This site asks a binder to handle opposite charges and a hydrophobic surface at once. On the gamma-glutamylcyclotransferase AIG2-like domain-containing protein from Methylophilus, helices display an arginine and a patch of nonpolar and aromatic side chains, alongside a stretch rich in carboxylates and tyrosines. Our binder is a nanobody, numbered sequentially along its chain rather than by an antibody scheme. All structures and binding effects here are computed, and would need confirming at the bench.

Target sequence: MSDLLFVYGTLRKGNHNAMARYLAENAEFITEGWFQGRMFHITYYPGVITSESDSDRVYGEIYRLHDPVTMLNVLDDYEECAQQHIQPAEYKRSYVSINAINGKRYDTVWIYLYQWSVEDKAQIKSGDFMQQRPLN

Starting nanobody: EVQLLESGGGLVQPGGSLRLSCAASGRTISGYIMAWFRQAPGKERELVSEIFRGGVTNYADSVKGRFTISRDNSKNTLYLQMNSLKPEDTAVYYCNALDASRRGEYDYWGQGTLVTVSS

Predicted structure:
Amino acid sequence: MSDLLFVYGTLRKGNHNAMARYLAENAEFITEGWFQGRMFHITYYPGVITSESDSDRVYGEIYRLHDPVTMLNVLDDYEECAQQHIQPAEYKRSYVSINAINGKRYDTVWIYLYQWSVEDKAQIKSGDFMQQRPLN
Amino acid sequence: EVQLLESGGGLVQPGGSLRLSCAASGRTISGYIMAWFRQAPGKERELVSEIFRGGVTNYADSVKGRFTISRDNSKNTLYLQMNSLKPEDTAVYYCNALDASRRGEYDYWGQGTLVTVSS
């Protein structure tokens, strides 16, 4: 099991919610990076999907989890995609490859990918949630 | 909607023990991330310990090995067992119930119970 997690939204540095605090206190920030994907406003929170277009980027941060089994159980519950939640869940925990800003590639990194339709969602074209204002 | 009432604070000598209780009413605590925070005079409120809905616990480094958080869903009560108390643990201790998910968070606070560790 990978101990690396990529976060792109409300868990990134600069957010002041309980789960962002939990992550900051129990994980080591590694680097900023991006993966080949597209980001959308779901409501006031973002969702991302993979993309086959080389120009589509989702920016975020890689953390090394000090206790990945325990922490991912907590995060799955927070993301409402644990076994006790209704399926198919809005998000699914998956692996992706991340390109770090220093040029290093991380091939097996956990991410929460959006599973529901995005046809009626506004795309965050920058791929960077921290530089976007929420849409209505 | 959930109301939280802390008890069990008091004056204790260094090295002593106290057990704090947080009785909840209105809603069951099983659906919340339950936590203890503390605030010493002139300092910001800080997390002491939390227990997630699935039972995973987390502790501030300053209390690890000395404090134990637990909850009894049947009594709708959160506990904090505090052992090997130090003067630095002197603070008002607050119970917190957090309803948090990707969709947002909202929390409820008790009024606090004072713990004084005095040599």
């Amino acid at each position: 099991m990978s101990d690396l997690l990529f976060v792109y939204g409300t868990l990134r540095k600069g957010n002041h919610n309980a789960m962002a605090r939990y992550l900051a206190e129990n994980a080591e920030f590694i680097t900023e990076g991006w993966f080949q994907g597209r980001m959308f406003h779901i409501t006031y929170y973002p969702g991302v999907i993979t993309s086959e277009s080389d120009s589509d980027r989702v920016y975020g941060e890689i953390y090394r989890l000090h206790d990945p089994v325990t922490m991912l159980n907590v995060l799955d519950d927070y993301e409402e995609c644990a076994q006790q939640h209704i399926q198919p869940a809005e998000y699914k925990r998956s692996y992706v490859s991340i390109n770090a800003i220093n040029g290093k590639r991380y091939d097996t990194v956990w991410i929460y990918l959006y599973q529901w339709s995005v046809e009626d969602k506004a795309q965050i074209k920058s791929g960077d949630f921290m530089q976007q204002r929420p849409l209505n | 909607e959930v109301q939280l009432l802390e008890s069990g604070g008091g004056l204790v000598q260094p090295g002593g023990s106290l057990r704090l209780s947080c009785a909840a009413s209105g809603r069951t605590i099983s659906g919340y991330i339950m936590a203890w925070f503390r605030q010493a005079p002139g300092k910001e409120r800080e997390l002491v310990s939390e227990i997630f809905r699935g039972g995973v616990t987390n502790y501030a480094d300053s209390v690890k090995g000395r404090f134990t958080i637990s909850r009894d869903n049947s009594k709708n009560t959160l506990y904090l067992q505090m052992n090997s108390l130090k003067p630095e643990d002197t603070a008002v201790y607050y119970c917190n119930a957090l309803d948090a998910s990707r969709r947002g968070e909202y929390d409820y606070w008790g009024q606090g119970t004072l713990v004084t560790v005095s040599s």

At the start, CDR2 lies across the target's Tyr22, Thr70 and Val74, with salt bridges to Arg21 and Asp77. CDR3 reaches the target's Glu79, Glu80 and Glu90.

## Design 1: L98E

Leu98, in the binder's CDR3, only grazes target Ala18. Compared with the starting nanobody, the binder carrying L98E shows a predicted gain in affinity and becomes the running best. Glu98 rests against target Asn17 and Ala18 and hydrogen-bonds to the Ala18 backbone, probably supplying a polar anchor that leucine cannot. The pose shifts, bringing binder Ile33 and Phe37 onto the target while some CDR3 contacts lapse.

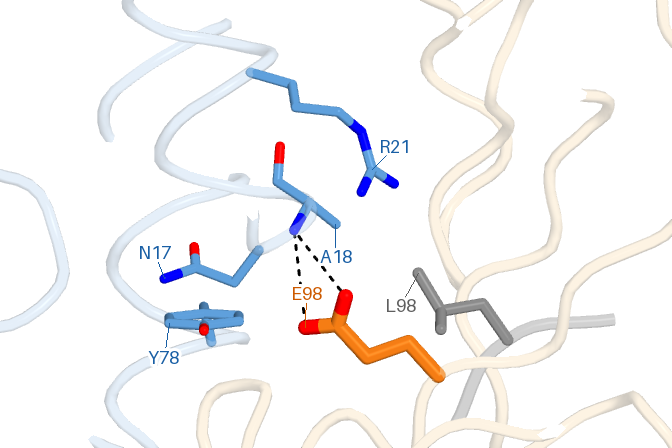
L98E near target Asn17, Ala18, Arg21 and Tyr78, with the old side chain gray, the new one orange and target residues blue. Here and below, any dashes link polar atoms that lie close in one sampled model; the text follows the consensus of the predictions, so the two can differ.

## Design 2: G54N

Gly54, in CDR2, has no lasting contact with the target. In the calculation, G54N appears neutral and is set aside. The asparagine just brushes target Asn73 and Val74, apparently too lightly to matter.

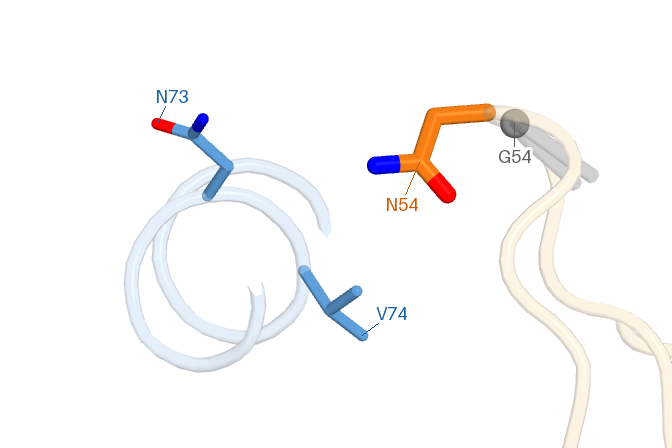
G54N beside target Asn73 and Val74.

## Design 3: E98I

Binder Glu98 touches target Asn17 and Ala18 and bonds to the latter's backbone. E98I is predicted to make the nanobody bind worse, so glutamate stays. Isoleucine still touches Ala18, but its side chain cannot hydrogen-bond, and the shifted pose loses the contacts binder Ile33 and Phe37 had gained. Like leucine, it suggests that hydrocarbon alone is a poorer match here.

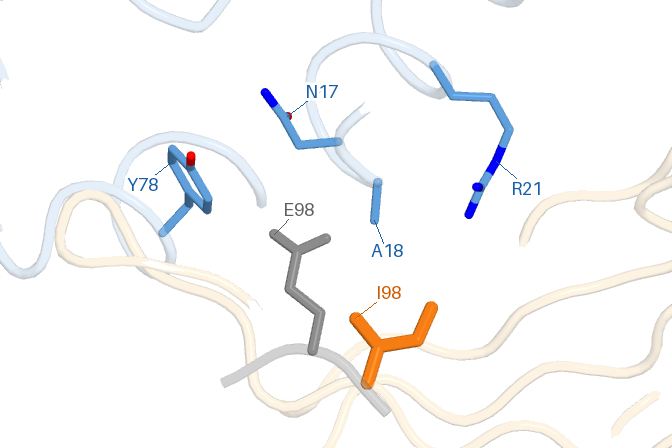
E98I near target Asn17, Ala18, Arg21 and Tyr78.

## Design 4: G54N, A100S, S101I

G54N comes with A100S and S101I in CDR3, where Ala100 skims target Tyr78 and Ser101 skims Glu80. Against the running best, this binder shows essentially no change in predicted affinity and is not kept. Ser100 still skims Tyr78, while Ile101 and Asn54 only brush the target, so marginal contacts seem to replace marginal contacts.

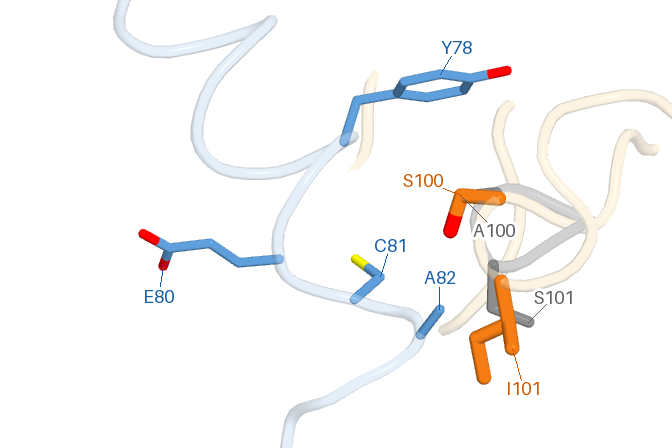
S101I and A100S with target Tyr78, Glu80, Cys81 and Ala82.

## Design 5: G54N, S101I

Here G54N and S101I come without A100S, replacing the uninvolved Gly54 and a serine that lightly touches target Glu80. The pair appears neutral for modelled binding, and the running best stands. Asn54 again brushes the target, and Ile101 finds no consistent partner, presumably leaving its hydrophobic surface unused.

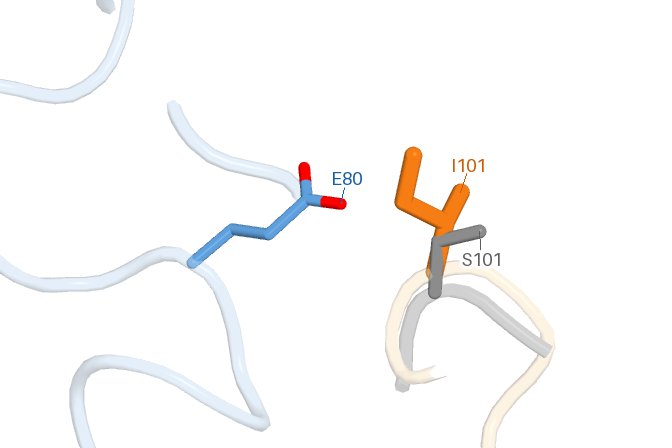
S101I beside target Glu80.

## Design 6: G54N, D99P, A100S

G54N and A100S now accompany D99P. Binder Gly54 and Asp99 make no regular contact, and Ala100 grazes target Tyr78. The combination is predicted to bind better, and all three changes carry forward.

The new side chains make only glancing contacts, but binder Glu98 gains a salt bridge to target Arg21, and binder Ser101 a hydrogen bond to target Glu80. Proline may stiffen CDR3 in a useful shape, or losing a carboxylate near an acidic surface may help. D99P is never tested alone, so the credit stays with the group.

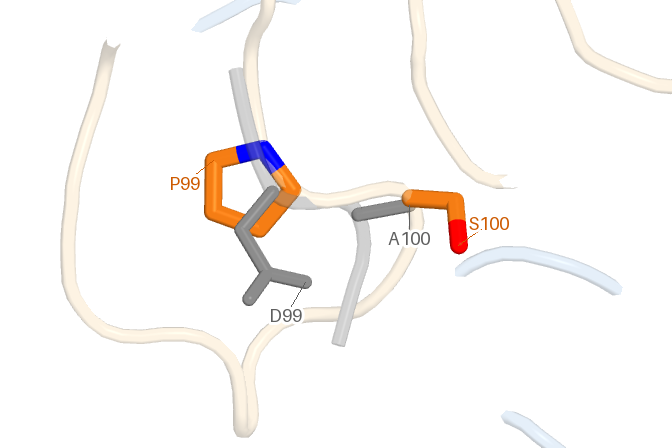
A100S and D99P, with no target residue near enough to draw.

## Design 7: F52Y, Y59W, G104N

Binder Phe52 sits against target Met19, Tyr22 and Val74, while binder Tyr59 and Gly104 lightly touch target Glu25 and Tyr44, respectively. Relative to the running best, the binder carrying F52Y, Y59W and G104N shows a large predicted loss of affinity and is dropped. No reliable complex emerges, so contacts cannot tell us which change is responsible.

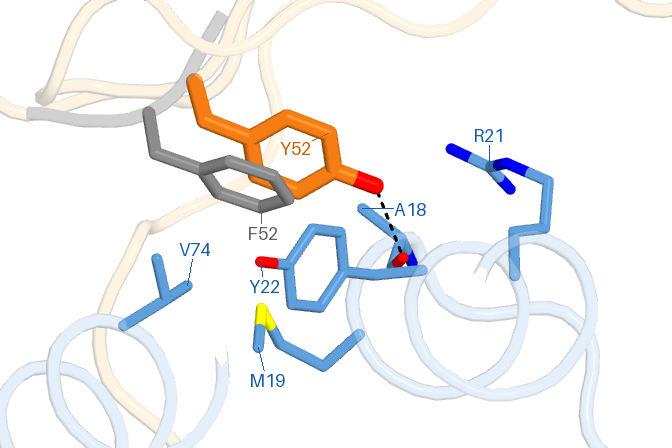
F52Y with target Ala18, Met19, Arg21, Tyr22 and Val74.

## Design 8: E98L, R103V

Binder Glu98 engages the target's Ala18 backbone and Arg21, and binder Arg103 pairs with target Glu80. In the prediction, E98L with R103V appears to compromise binding severely, and neither is kept. The binder's placement becomes uncertain. Removing two charged anchors is a plausible cause, though their shares cannot be separated.

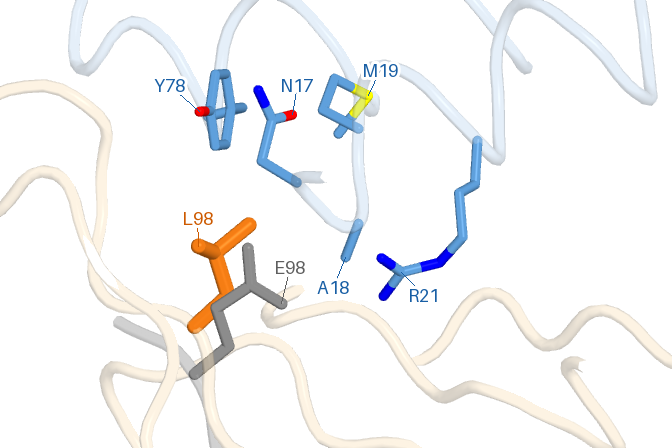
E98L near target Asn17, Ala18, Met19, Arg21 and Tyr78.

## Design 9: F52Y

F52Y alone adds a hydroxyl to the CDR2 ring that contacts target Met19, Tyr22 and Val74. It is predicted to make the nanobody bind far worse, so phenylalanine stays. Tyr52 hydrogen-bonds to the target backbone at Ala18 and Tyr22 but leaves Val74, and binder Val56 loses target Thr70 and Val74. Accommodating the hydroxyl seems to cost more in nonpolar packing than the new bonds repay. This change could also account for design 7.

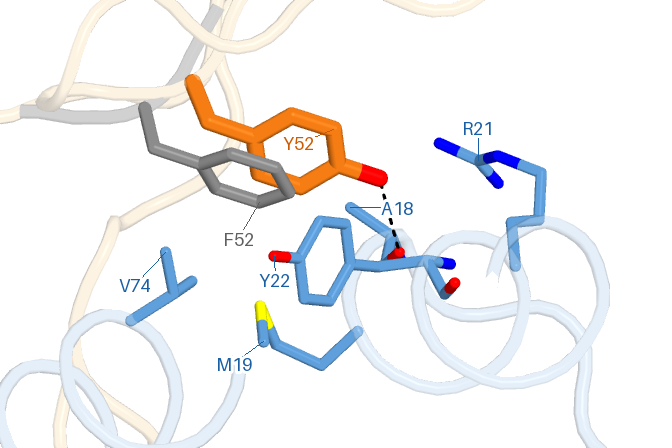
F52Y among target Ala18, Met19, Arg21, Tyr22 and Val74.

## Design 10: E50M, F52Y, R102T

E50M and R102T join F52Y, at the ring on the nonpolar patch. Binder Glu50 pairs with target Arg21. Binder Arg102 lies among target Tyr45, Tyr78 and Tyr91, bridging to Glu79 and hydrogen-bonding to Thr10. Compared with the running best, predicted affinity falls steeply, and the design is discarded. There is no trustworthy pose to inspect. Two salt-bridging side chains are gone, but F52Y is already costly alone, so their importance remains open.

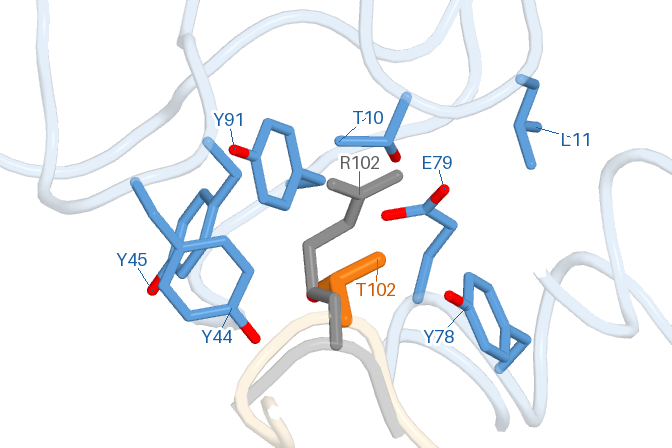
R102T with target Thr10, Tyr44, Tyr45, Tyr78, Glu79 and Tyr91.

## Design 11: R53Y

Arg53, in CDR2, forms a salt bridge with target Asp77. Computationally, R53Y appears to damage binding badly, and arginine is retained. The model cannot settle on a complex. Tyrosine removes the positive charge facing Asp77, and its rigid ring may also fit poorly.

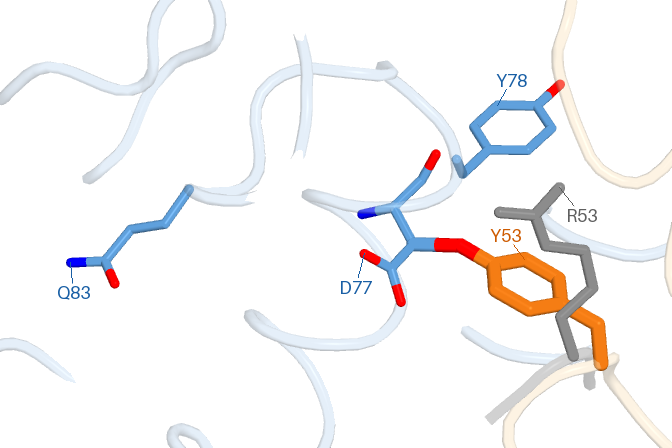
R53Y near target Asp77, Tyr78 and Gln83.

## Design 12: R53N, R102K

These changes replace the binder arginines that pair with target Asp77 and, amid the tyrosines, Glu79. Together, R53N and R102K are predicted to weaken binding, and are not adopted. Asn53 loses touch with the target. Lys102 preserves the salt bridge and aromatic contacts, though not the bond to target Thr10. The lost Asp77 pairing is the likelier cause, but lysine may contribute.

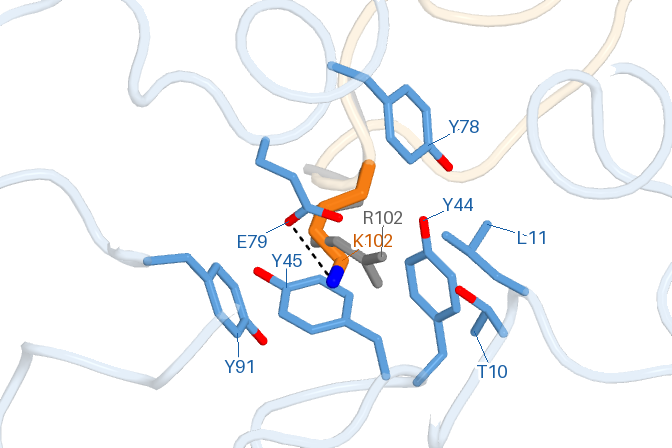
R102K with target Thr10, Tyr44, Tyr45, Tyr78, Glu79 and Tyr91.

## Design 13: S101I, Y106P

In CDR3, Ser101 hydrogen-bonds to target Glu80, and Tyr106 makes no sustained contact. In comparison to the running best, the binder carrying S101I and Y106P gains predicted affinity and takes its place.

Ile101 leans on target Tyr78, and its backbone bonds to Tyr44. Binder Ile33 and Glu50 regain packing contacts, although the Glu98 salt bridge lapses and Arg102 rearranges. Pro106 stays off the target. Since S101I appeared in neutral designs earlier, its fit may depend on a loop shaped by the prolines, but neither change is isolated here.

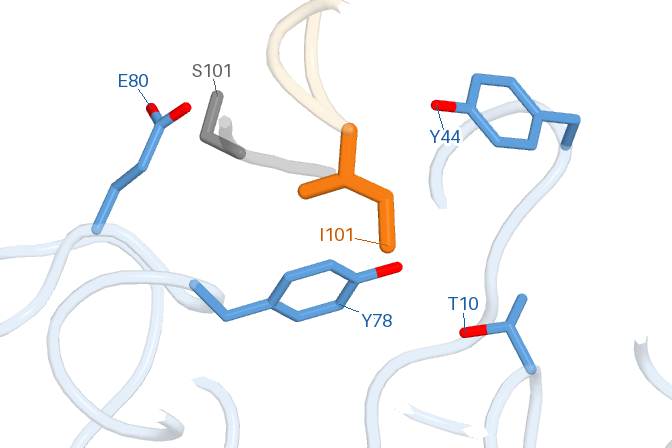
S101I with target Thr10, Tyr44, Tyr78 and Glu80.

## Design 14: E50W, R53Y

Binder Glu50 contacts target Ala18 and pairs with Arg21, while binder Arg53 holds target Asp77 by both side chain and backbone. In the modelling, E50W with R53Y appears to undermine binding severely, and both are dropped. No credible arrangement results. Bulky rings replace both CDR2 salt-bridging residues, but R53Y was already very costly alone, so we learn little about Trp50.

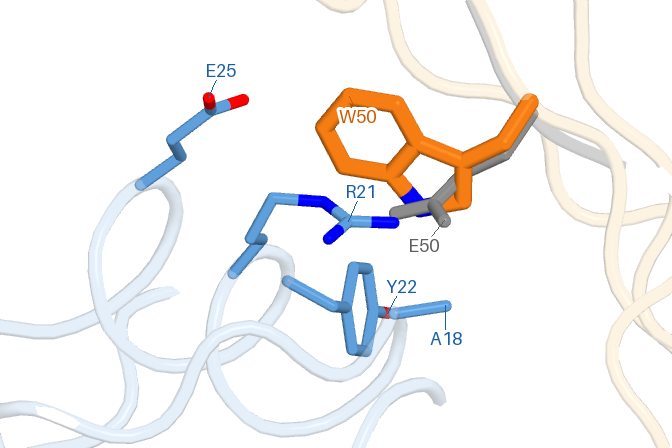
E50W near target Ala18, Arg21, Tyr22 and Glu25.

## Design 15: R53K, N54F, T57F

All three changes fall in CDR2, where Arg53 grips target Asp77, Asn54 brushes Asn73 and Val74, and Thr57 brushes Tyr22. The trio is predicted to bind much worse and is not kept. Lys53 retains the salt bridge without the backbone hydrogen bond. Phe54 lies against target Asn73, Val74 and Asp77, while Phe57 finds no partner. Binder Phe37 and Glu50 lose packing against target Arg21, so the added bulk may disturb the wider fit, though no single change can be blamed.

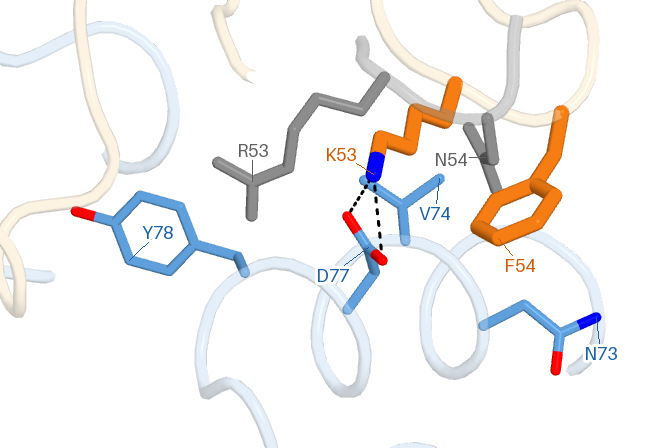
R53K and N54F with target Asn73, Val74, Asp77 and Tyr78.

## Design 16: A35G, R53L, R102S

Binder Ala35 grazes target Arg21, and Arg53 pairs with target Asp77. Binder Arg102 now bridges target Glu79 and Glu90 beside Tyr45 and Tyr91. Against the running best, A35G, R53L and R102S bring a large predicted loss of affinity and are discarded. Gly35 loses contact, Leu53 touches target Cys81 instead of Asp77, and Ser102 scarcely reaches the surface. Stripping two cations from an acidic face probably explains much of this.

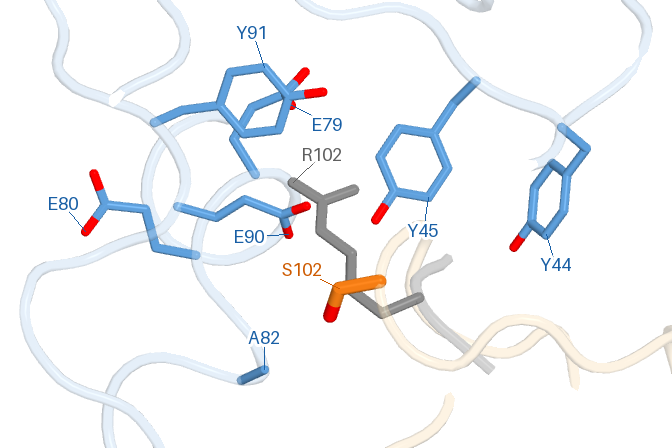
R102S with target Tyr45, Glu79, Glu80, Glu90 and Tyr91.

## Design 17: R53D, N54S, T57S

Binder Arg53 anchors to target Asp77, while binder Asn54 and Thr57 only skim the helices. By the calculation, R53D, N54S and T57S appear to compromise binding, and the running best stands. Asp53 makes no lasting contact, as expected for a carboxylate near Asp77, and the serines offer almost nothing. The loss is milder than with R53Y, hinting that shape matters here as well as charge.

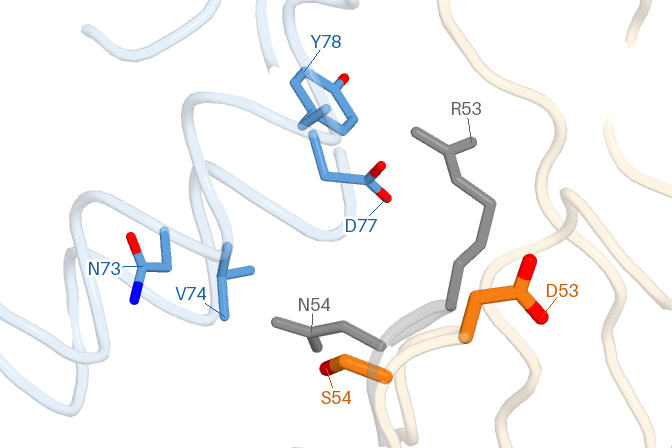
R53D and N54S with target Asn73, Val74, Asp77 and Tyr78.

## Design 18: Y32F

Tyr32, in CDR1, does not regularly touch the target. Y32F is predicted to leave binding about the same and is not adopted. Phe32 also stays clear, so the hydroxyl presumably has no interface role.

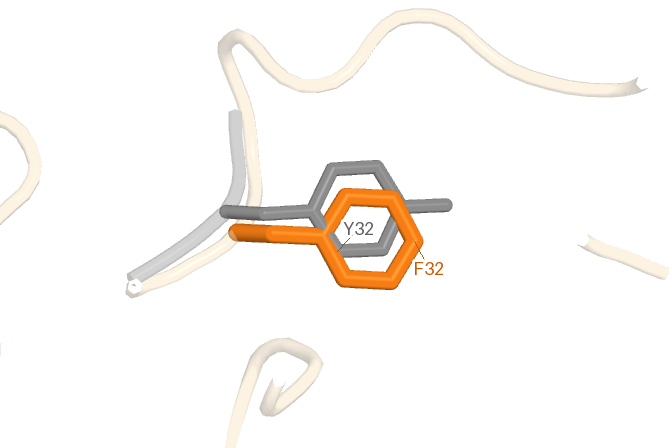
Y32F, with no target residue close enough to show.

## What this target wants

The best overall is design 13, carrying G54N, L98E, D99P, A100S, S101I and Y106P. It is predicted to bind far better than the starting nanobody, with a confidently modelled interface.

Final nanobody: EVQLLESGGGLVQPGGSLRLSCAASGRTISGYIMAWFRQAPGKERELVSEIFRNGVTNYADSVKGRFTISRDNSKNTLYLQMNSLKPEDTAVYYCNAEPSIRRGEPDYWGQGTLVTVSS

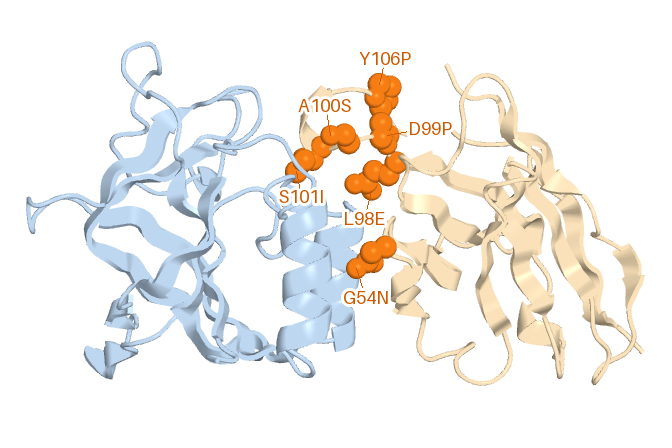
The final complex, with the target pale blue, the binder pale orange and side chains that differ from the start as orange spheres.

The predictions favor a nonpolar center flanked by matched charges. In the binder, that means phenylalanine at 52 against target Met19, Tyr22 and Val74, supported by Val56 and Ile33. It also means arginine at 53 for target Asp77, and glutamate at 98 for the Ala18 backbone. Binder Glu50 pairs with target Arg21, and binder Arg102 supplies a long cation among the tyrosines and glutamates, though both are changed only in combinations.

In CDR3, the predictions favor prolines at 99 and 106 together with Ser100 facing target Glu80 and Ile101 against Tyr78, without establishing each one's share. They argue against a hydroxyl on the ring at 52, aliphatic side chains at 98, and giving up Arg53, particularly for tyrosine.